# Substitutions in a minibinder against an integron gene cassette protein

A glutamate on a strand marked the site studied here, amid small polar residues and other acidic side chains. The target was an integron gene cassette protein from an uncultured bacterium, and the binder was a helical protein of 79 residues. All structures and binding effects were computed, not measured.

Target sequence: MSRRTWFTRCLPALTVAGTLTLTACSAGASKSSCENGRCTATATGEVNISLPDLNSTLEVQNIGNKEAVVEVNDQRATIAAGDTATVGGLSVKVVTVDGDKADFEITRAG

Starting binder: DDEFVRRMREALPRASTSYHYVNGIRQILEAMEEHPEKAALYRIVLREYVDVFRAFLRLKGKERLYAANMAAYEAELAQ

Here is the predicted structure of the unmutated complex.
Amino acid sequence: MSRRTWFTRCLPALTVAGTLTLTACSAGASKSSCENGRCTATATGEVNISLPDLNSTLEVQNIGNKEAVVEVNDQRATIAAGDTATVGGLSVKVVTVDGDKADFEITRAG
Amino acid sequence: DDEFVRRMREALPRASTSYHYVNGIRQILEAMEEHPEKAALYRIVLREYVDVFRAFLRLKGKERLYAANMAAYEAELAQ
């Protein structure tokens, strides 16, 4: 049963001992790095990005058409590649968009 | 009577963002690793956080965005 459904969702339930955070084949993938209150992140698809240095989560709800739809603290924005917006108290720049992949630079607003 | 449990339970009703739930759950999981003798007690608090977070995600329409997180949390609750 689960074997036939896993090709569409990958194998989160079959992962033993947390070996496959990258290979869980979730709906999206992300990585982030923060230094001195400035974070960079990459997202593919729909994914949440935890930013503990900013006490926030950047929720990426859509990527495509040279833009990204993001949400922070219940505030949503559509941000074009190259643009910066203030969202939920963060300054979010979409650096690049390539297909369903986007690069972000995030800091506290103000 | 446990100070960690008291603190975590007091914080839960004040949680208002996904980050608060994710960060709270992380603290509970770390506490279970640090204090294996209290793991059964802390797992009760973990269940409380996960159940409230699931309800929050349903209310906000964000279950898909956190599906992988929720699956990992449920796996820890099952052992």
């Amino acid at each position: 049963m689960s074997r036939r459904t896993w090709f569409t969702r990958c194998l989160p339930a079959l992962t033993v001992a947390g070996t496959l955070t990258l290979t869980a084949c979730s709906a999206g993938a992300s990585k982030s790095s923060c230094e001195n209150g400035r974070c960079t992140a990459t997202a593919t698809g729909e994914v949440n990005i935890s930013l503990p240095d900013l006490n926030s989560t950047l929720e990426v709800q859509n990527i495509g058409n040279k833009e990204a739809v993001v949400e922070v603290n219940d505030q949503r924005a559509t941000i074009a590649a190259g643009d910066t917006a203030t969202v939920g108290g963060l300054s979010v720049k979409v650096v690049t968009v390539d297909g369903d992949k986007a690069d972000f630079e995030i800091t506290r607003a103000g | 009577d446990d100070e960690f449990v008291r603190r975590m339970r007091e914080a839960l009703p004040r949680a208002s963002t996904s980050y608060h739930y994710v960060n709270g759950i992380r603290q509970i999981l770390e506490a279970m690793e640090e204090h294996p003798e209290k793991a059964a007690l802390y797992r009760i608090v973990l269940r409380e956080y996960v159940d409230v977070f699931r309800a929050f995600l349903r209310l906000k329409g964000k279950e898909r965005l956190y599906a992988a997180n929720m699956a990992a949390y449920e796996a820890e609750l099952a052992q």

That glutamate, the target's Glu59, met the binder's Ser18 from helix 2 and Lys62, Leu65 and Tyr66 from helix 4. Nearby, the binder's Arg64 paired with the target's Glu46, and its Asn69 hydrogen-bonded to the target's Asn48. Every substitution below was made in the binder.

## 1. K62P

The predicted binding outcome for K62P, compared with the starting design, was a large loss. Lys62 had packed against the target's Glu59 and formed salt bridges with Glu59, Glu71 and Asp74. With proline, no reliable pose emerged. Losing the charge and distorting helix 4 could both have contributed.

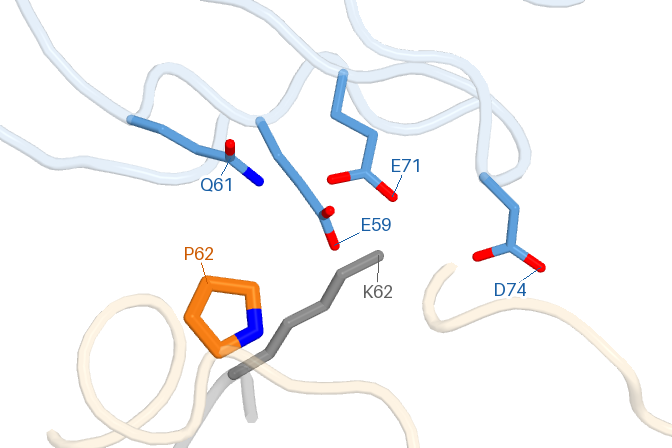
K62P overlaid on the earlier pose near the target's Glu59, Glu71 and Asp74, with the old side chain gray, the new one orange and target residues blue. The close-ups each come from a single predicted structure, whose polar contacts are dashed; some don't hold up in repeat predictions, and the text doesn't count them.

## 2. K62I and L65R

Change: K62I with L65R. Predicted hold on the target: much looser. Isoleucine could not supply the salt bridges of Lys62, while arginine put a charge where Leu65 had rested against the target's Glu46, Val47 and Glu59. The complex could not be modelled with confidence, and the two effects could not be separated.

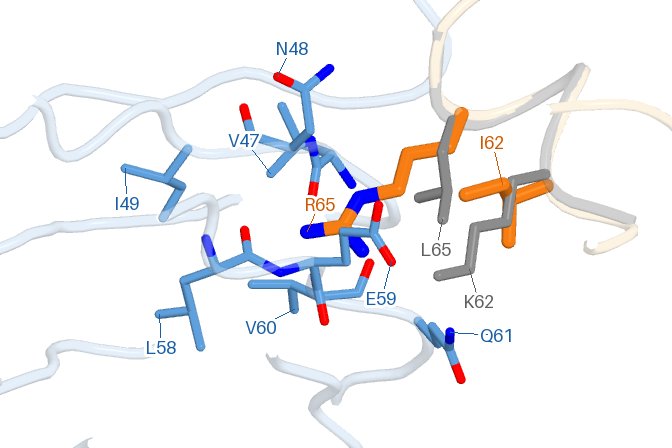
K62I and L65R overlaid on the earlier pose near the target's Val47, Asn48 and Glu59.

## 3. Y66D

When it came to Y66D, predicted binding got far worse. Tyr66, on helix 4, had lain against the target's Asn48 and Glu59 and hydrogen-bonded to the latter. Aspartate gave no dependable pose, plausibly because it removed the ring and brought a negative charge toward Glu59.

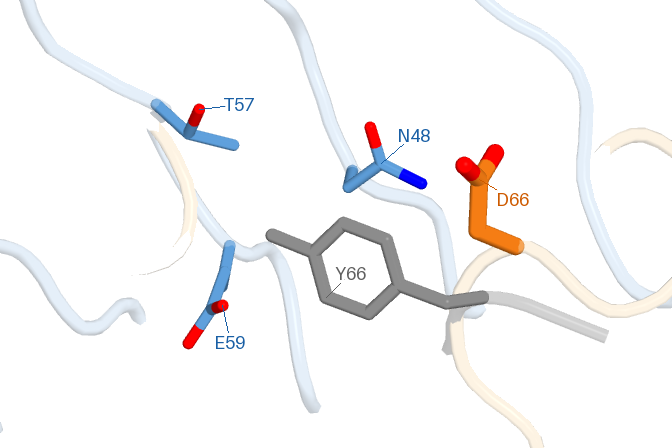
Y66D overlaid on the earlier pose near the target's Asn48, Thr57 and Glu59.

## 4. L65M

In this binder, L65M left predicted binding about the same. Methionine kept leucine's packing, extended it to the target's Asn48 and Gln61, and added a hydrogen bond between its backbone and that of Asn48. The pose shifted: the binder's Arg64 settled against Glu46, but Tyr19 left the target's Pro52, and Lys60 and Lys62 lost their salt bridges to Asp74. Gains and losses seemed to cancel, and leucine was kept.

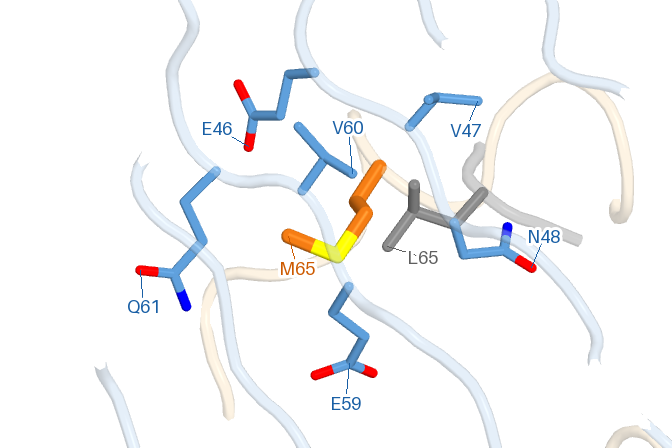
L65M beside the target's Glu46, Val47, Asn48, Glu59 and Gln61.

## 5. Y19H

Flag on Y19H: a predicted affinity gain. Tyr19, on helix 2, had packed against the target's Pro52, Asn55 and Ser56. Histidine packed against Asn55, Ser56 and Thr57, and hydrogen-bonded to Thr57 and to both the side chain and backbone of Asn55. Its smaller ring, able to donate and accept hydrogen bonds, appeared to suit this polar strand. Although the pose moved and the binder's Lys60 and Lys62 lost their bridges to Asp74, this candidate became the best design so far.

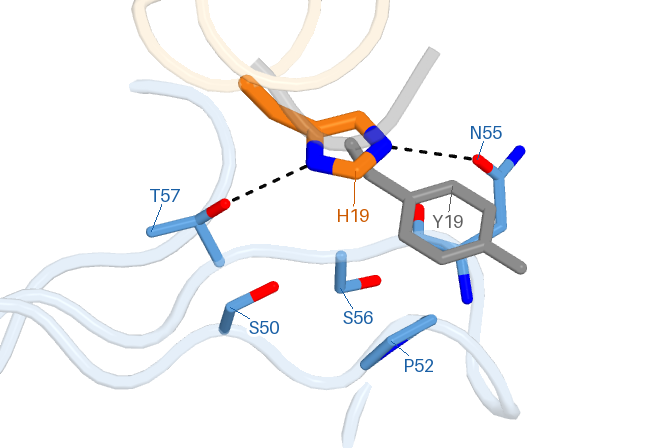
Y19H beside the target's Pro52, Asn55, Ser56 and Thr57.

## 6. L65E and A67G

Here is what L65E with A67G did: it sharply lowered predicted affinity, leaving no trustworthy pose. Glutamate replaced a leucine lying against the target's acidic Glu46 and Glu59. Ala67 had made no steady target contact, but glycine might have loosened helix 4. This pair alone could not show which mattered.

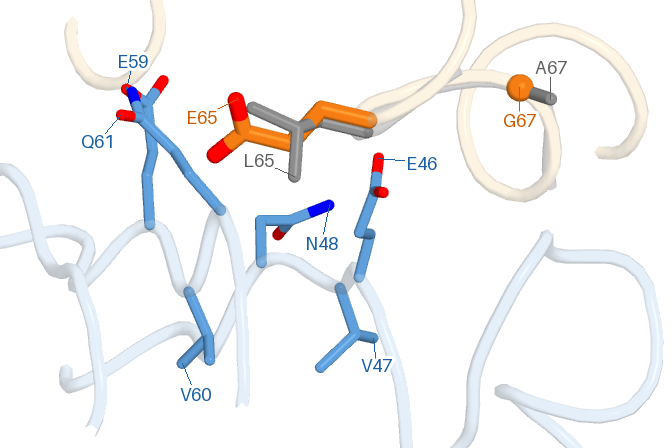
L65E and A67G overlaid on the earlier pose near the target's Glu46, Val47 and Glu59.

## 7. L65E

Against the best design so far, the predicted outcome for L65E alone was a large loss. The pose was again uncertain, so the glycine had not been needed for the previous result. A carboxylate here probably gave up nonpolar packing on the target's Val47 and was repelled by Glu46 and Glu59.

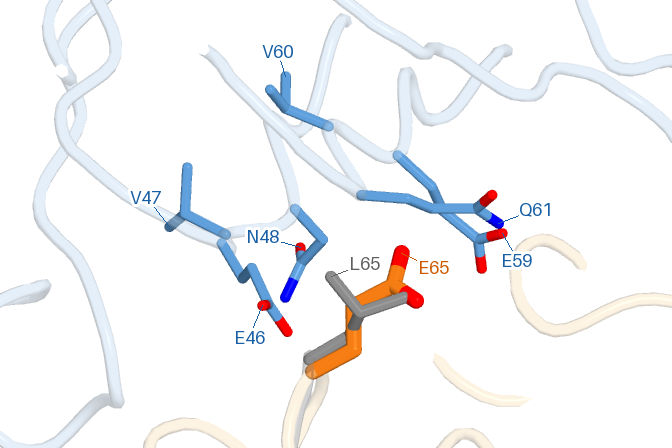
L65E overlaid on the earlier pose near the target's Glu46, Val47, Asn48 and Glu59.

## 8. D1G and H19Y

Change: D1G with H19Y. Predicted hold on the target: looser. Neither aspartate nor glycine at the binder's N-terminus touched the target steadily. The restored tyrosine packed against the target's Asn55 and Ser56 but lacked histidine's hydrogen bonds to Asn55 and Thr57. Given candidate 5, the reversion was the likelier cause.

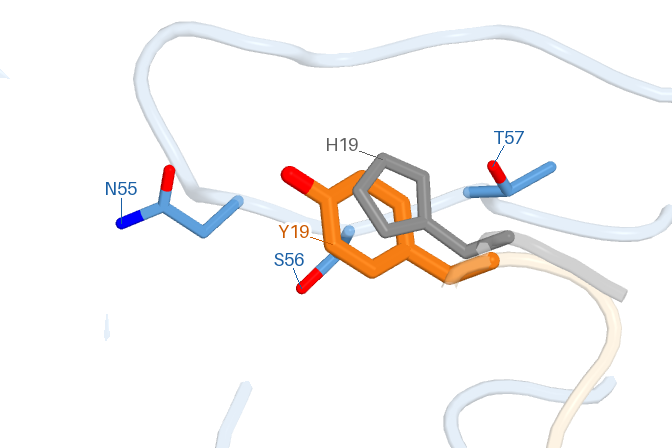
H19Y beside the target's Asn55, Ser56 and Thr57.

## 9. E33F

With E33F, predicted binding stayed about where it was. Glu33, on helix 2, had only grazed the target's Arg4, and phenylalanine found no lasting contact, though the pose shifted. The position seemed peripheral, and the substitution was not carried forward.

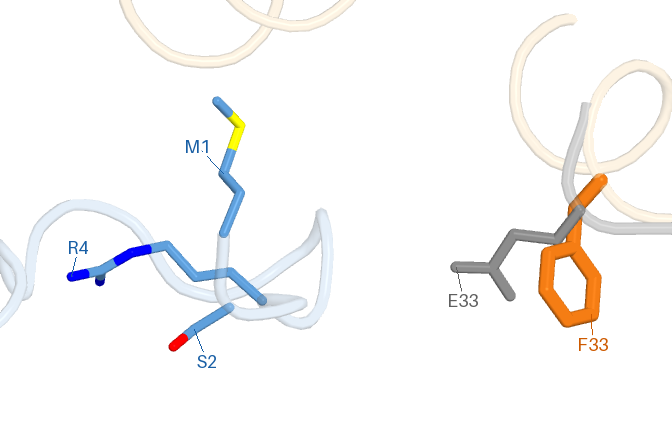
E33F near the target's Met1, Ser2 and Arg4.

## 10. T17I

In this binder, T17I greatly boosted predicted binding. Thr17, in the loop before helix 2, had just brushed the target's Asn73 and Asp74, whereas isoleucine packed against Asn73. The larger, nonpolar side chain probably filled the space beside that target loop better. This candidate, carrying Ile17 and His19, became the best design so far.

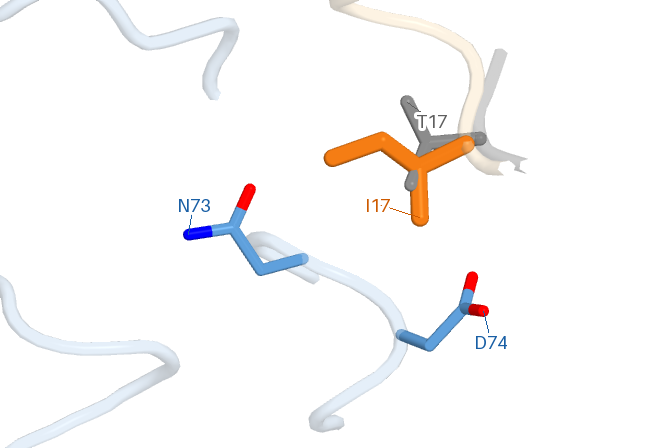
T17I beside the target's Asn73 and Asp74.

## 11. S18A and V22L

Flag on S18A with V22L: a large predicted affinity loss. Alanine lacked the hydroxyl through which Ser18 had hydrogen-bonded to the target's Glu59. Val22 had skimmed the target's Thr57, and leucine only skimmed Thr57 and Asn48. In the shifted pose, the binder's Leu65 gained a backbone-to-backbone hydrogen bond with Asn48, but Ile17 came off Asn73. The missing hydroxyl, the added bulk or both could have been responsible.

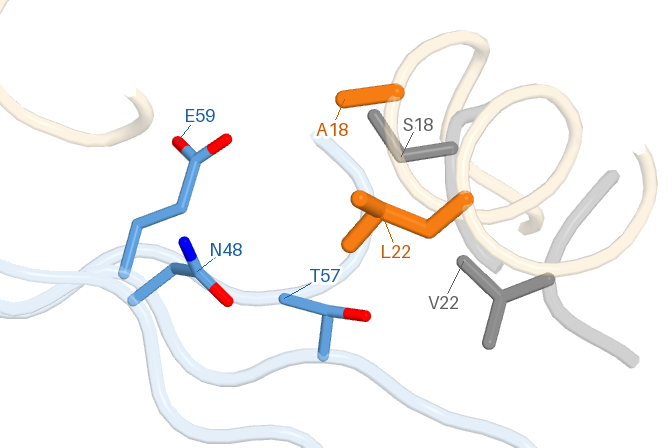
S18A and V22L near the target's Asn48, Thr57 and Glu59.

## 12. Q27E

What Q27E did was lower predicted affinity steeply, with no convincing pose. Gln27, on helix 2, had no steady contact with the target, so the contacts did not explain the result. Extra negative charge might have been unfavorable near an acidic site.

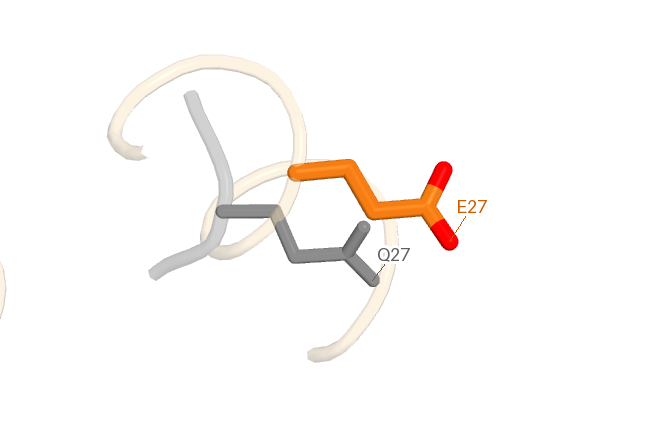
Q27E overlaid on the earlier pose, with no target residue close enough to draw.

## 13. S18V and R64E

The predicted outcome for S18V with R64E, relative to the best design so far, was a large loss. Valine removed the hydroxyl that bonded to the target's Glu59. Arg64 had packed against the target's Ala27 and formed a salt bridge with Glu46, which glutamate would be expected to repel. No reliable pose remained, and neither substitution was tested alone.

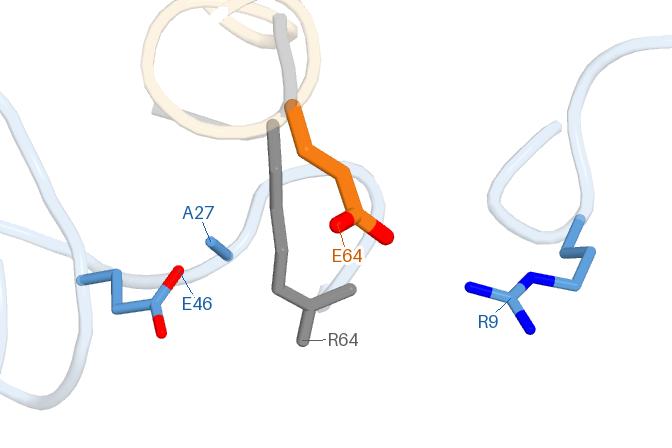
R64E overlaid on the earlier pose near the target's Arg9, Ala27 and Glu46.

## 14. M70F

Change: M70F. Predicted hold on the target: much looser. Met70, on helix 4, had not touched the target consistently, yet phenylalanine left the pose unresolved. The contacts offered no explanation, although the rigid ring might have fitted poorly among its neighbors in this version of the binder.

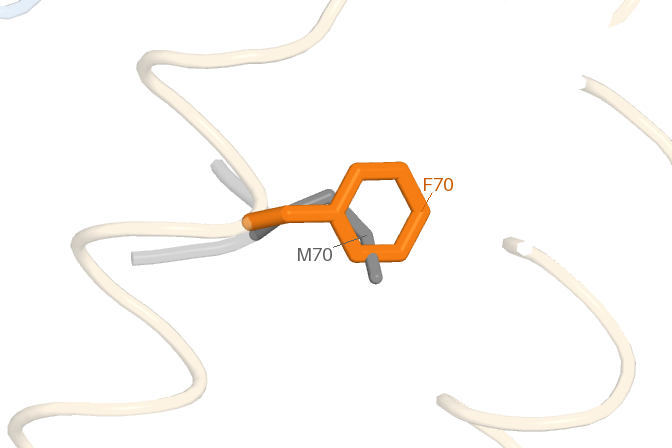
M70F overlaid on the earlier pose, with no target residue close enough to draw.

## 15. H19Q and K60R

As for H19Q with K60R, predicted binding got far worse, and the binder could not be placed with confidence. His19 had packed along the target's Asn55, Ser56 and Thr57, hydrogen-bonding to Asn55 and Thr57. Glutamine, though polar, may not have reproduced the ring's geometry. Lys60, on helix 3, had only grazed the target's Asp74 and arginine kept its charge, but a role for K60R could not be excluded.

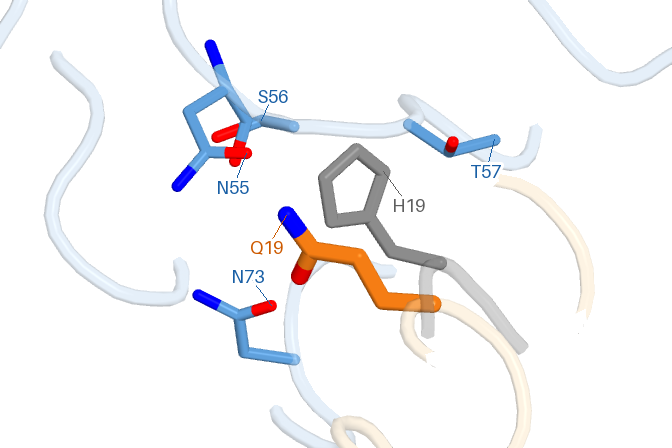
H19Q overlaid on the earlier pose near the target's Asn55, Ser56, Thr57 and Asn73.

## 16. L29Y and M70F

In this binder, L29Y with M70F improved predicted binding. Neither position 29, on helix 2, nor position 70 contacted the target steadily before or after, but the binder's Leu65 gained a backbone-to-backbone hydrogen bond with the target's Asn48. Since M70F alone had fared badly, Tyr29 may have helped accommodate the phenylalanine, subtly resetting the helices. L29Y was never tested alone. Both were carried forward in the new best design so far.

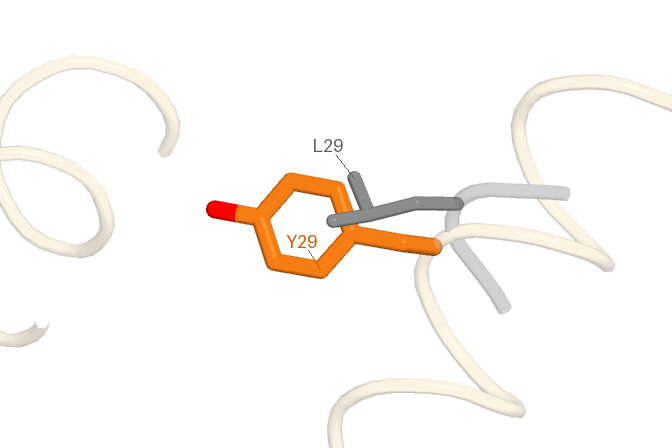
L29Y, with no target residue close enough to draw.

## 17. L65D

Flag on L65D: a large predicted affinity loss. Leu65 had by then packed against the target's Glu46, Val47, Glu59 and Gln61, with its backbone bonded to Asn48. Aspartate, like glutamate, yielded no credible pose. A short, acidic side chain probably could neither cover that surface nor tolerate the neighboring carboxylates.

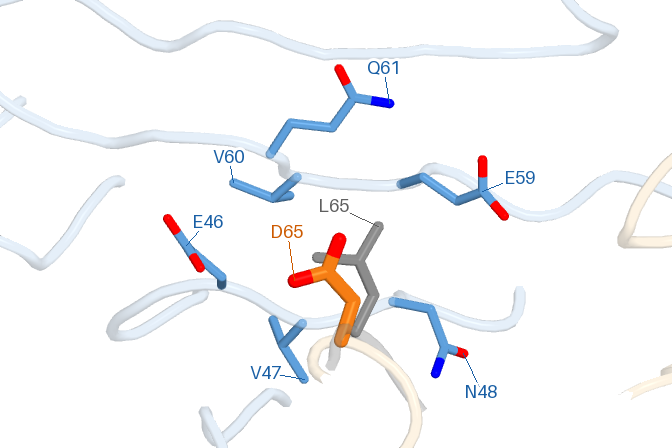
L65D overlaid on the earlier pose near the target's Glu46, Val47, Glu59 and Gln61.

## The resulting design

Candidate 16 was the best overall, combining T17I, Y19H, L29Y and M70F. It was predicted to bind far better than the starting design, with a confidently modelled interface.

Final binder: DDEFVRRMREALPRASISHHYVNGIRQIYEAMEEHPEKAALYRIVLREYVDVFRAFLRLKGKERLYAANFAAYEAELAQ

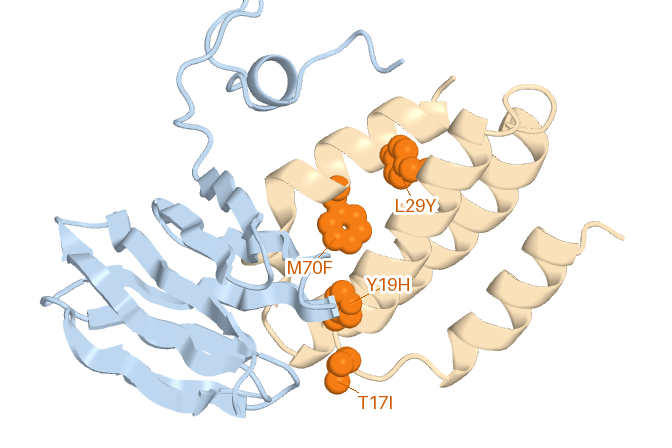
The whole final complex, with the target pale blue, the binder pale orange and side chains differing from the start as orange spheres.

## What the predictions favored

Around the target's Glu59, the predictions favored hydrogen-bond donors and positive charge: the binder's Ser18 and Tyr66, and Lys62, which also reached Glu71. Arg64 complemented the target's Glu46. The evidence for Ser18 and Arg64 came only from paired substitutions, and Asn69, bonded to the target's Asn48, was never varied.

Binder position 65 suited an uncharged, nonpolar side chain over the target's Val47, with leucine and methionine about equal. Position 19 favored histidine against the target's Asn55 and Thr57, and position 17 favored isoleucine against Asn73. Salt bridges to the target's Asp74 appeared dispensable.

The predictions argued against acidic residues at binder positions 27, 65 and 66, and probably 64, and against replacing Lys62, particularly with proline. Positions away from the interface also mattered: Phe70 was favored alongside Tyr29, but not without it.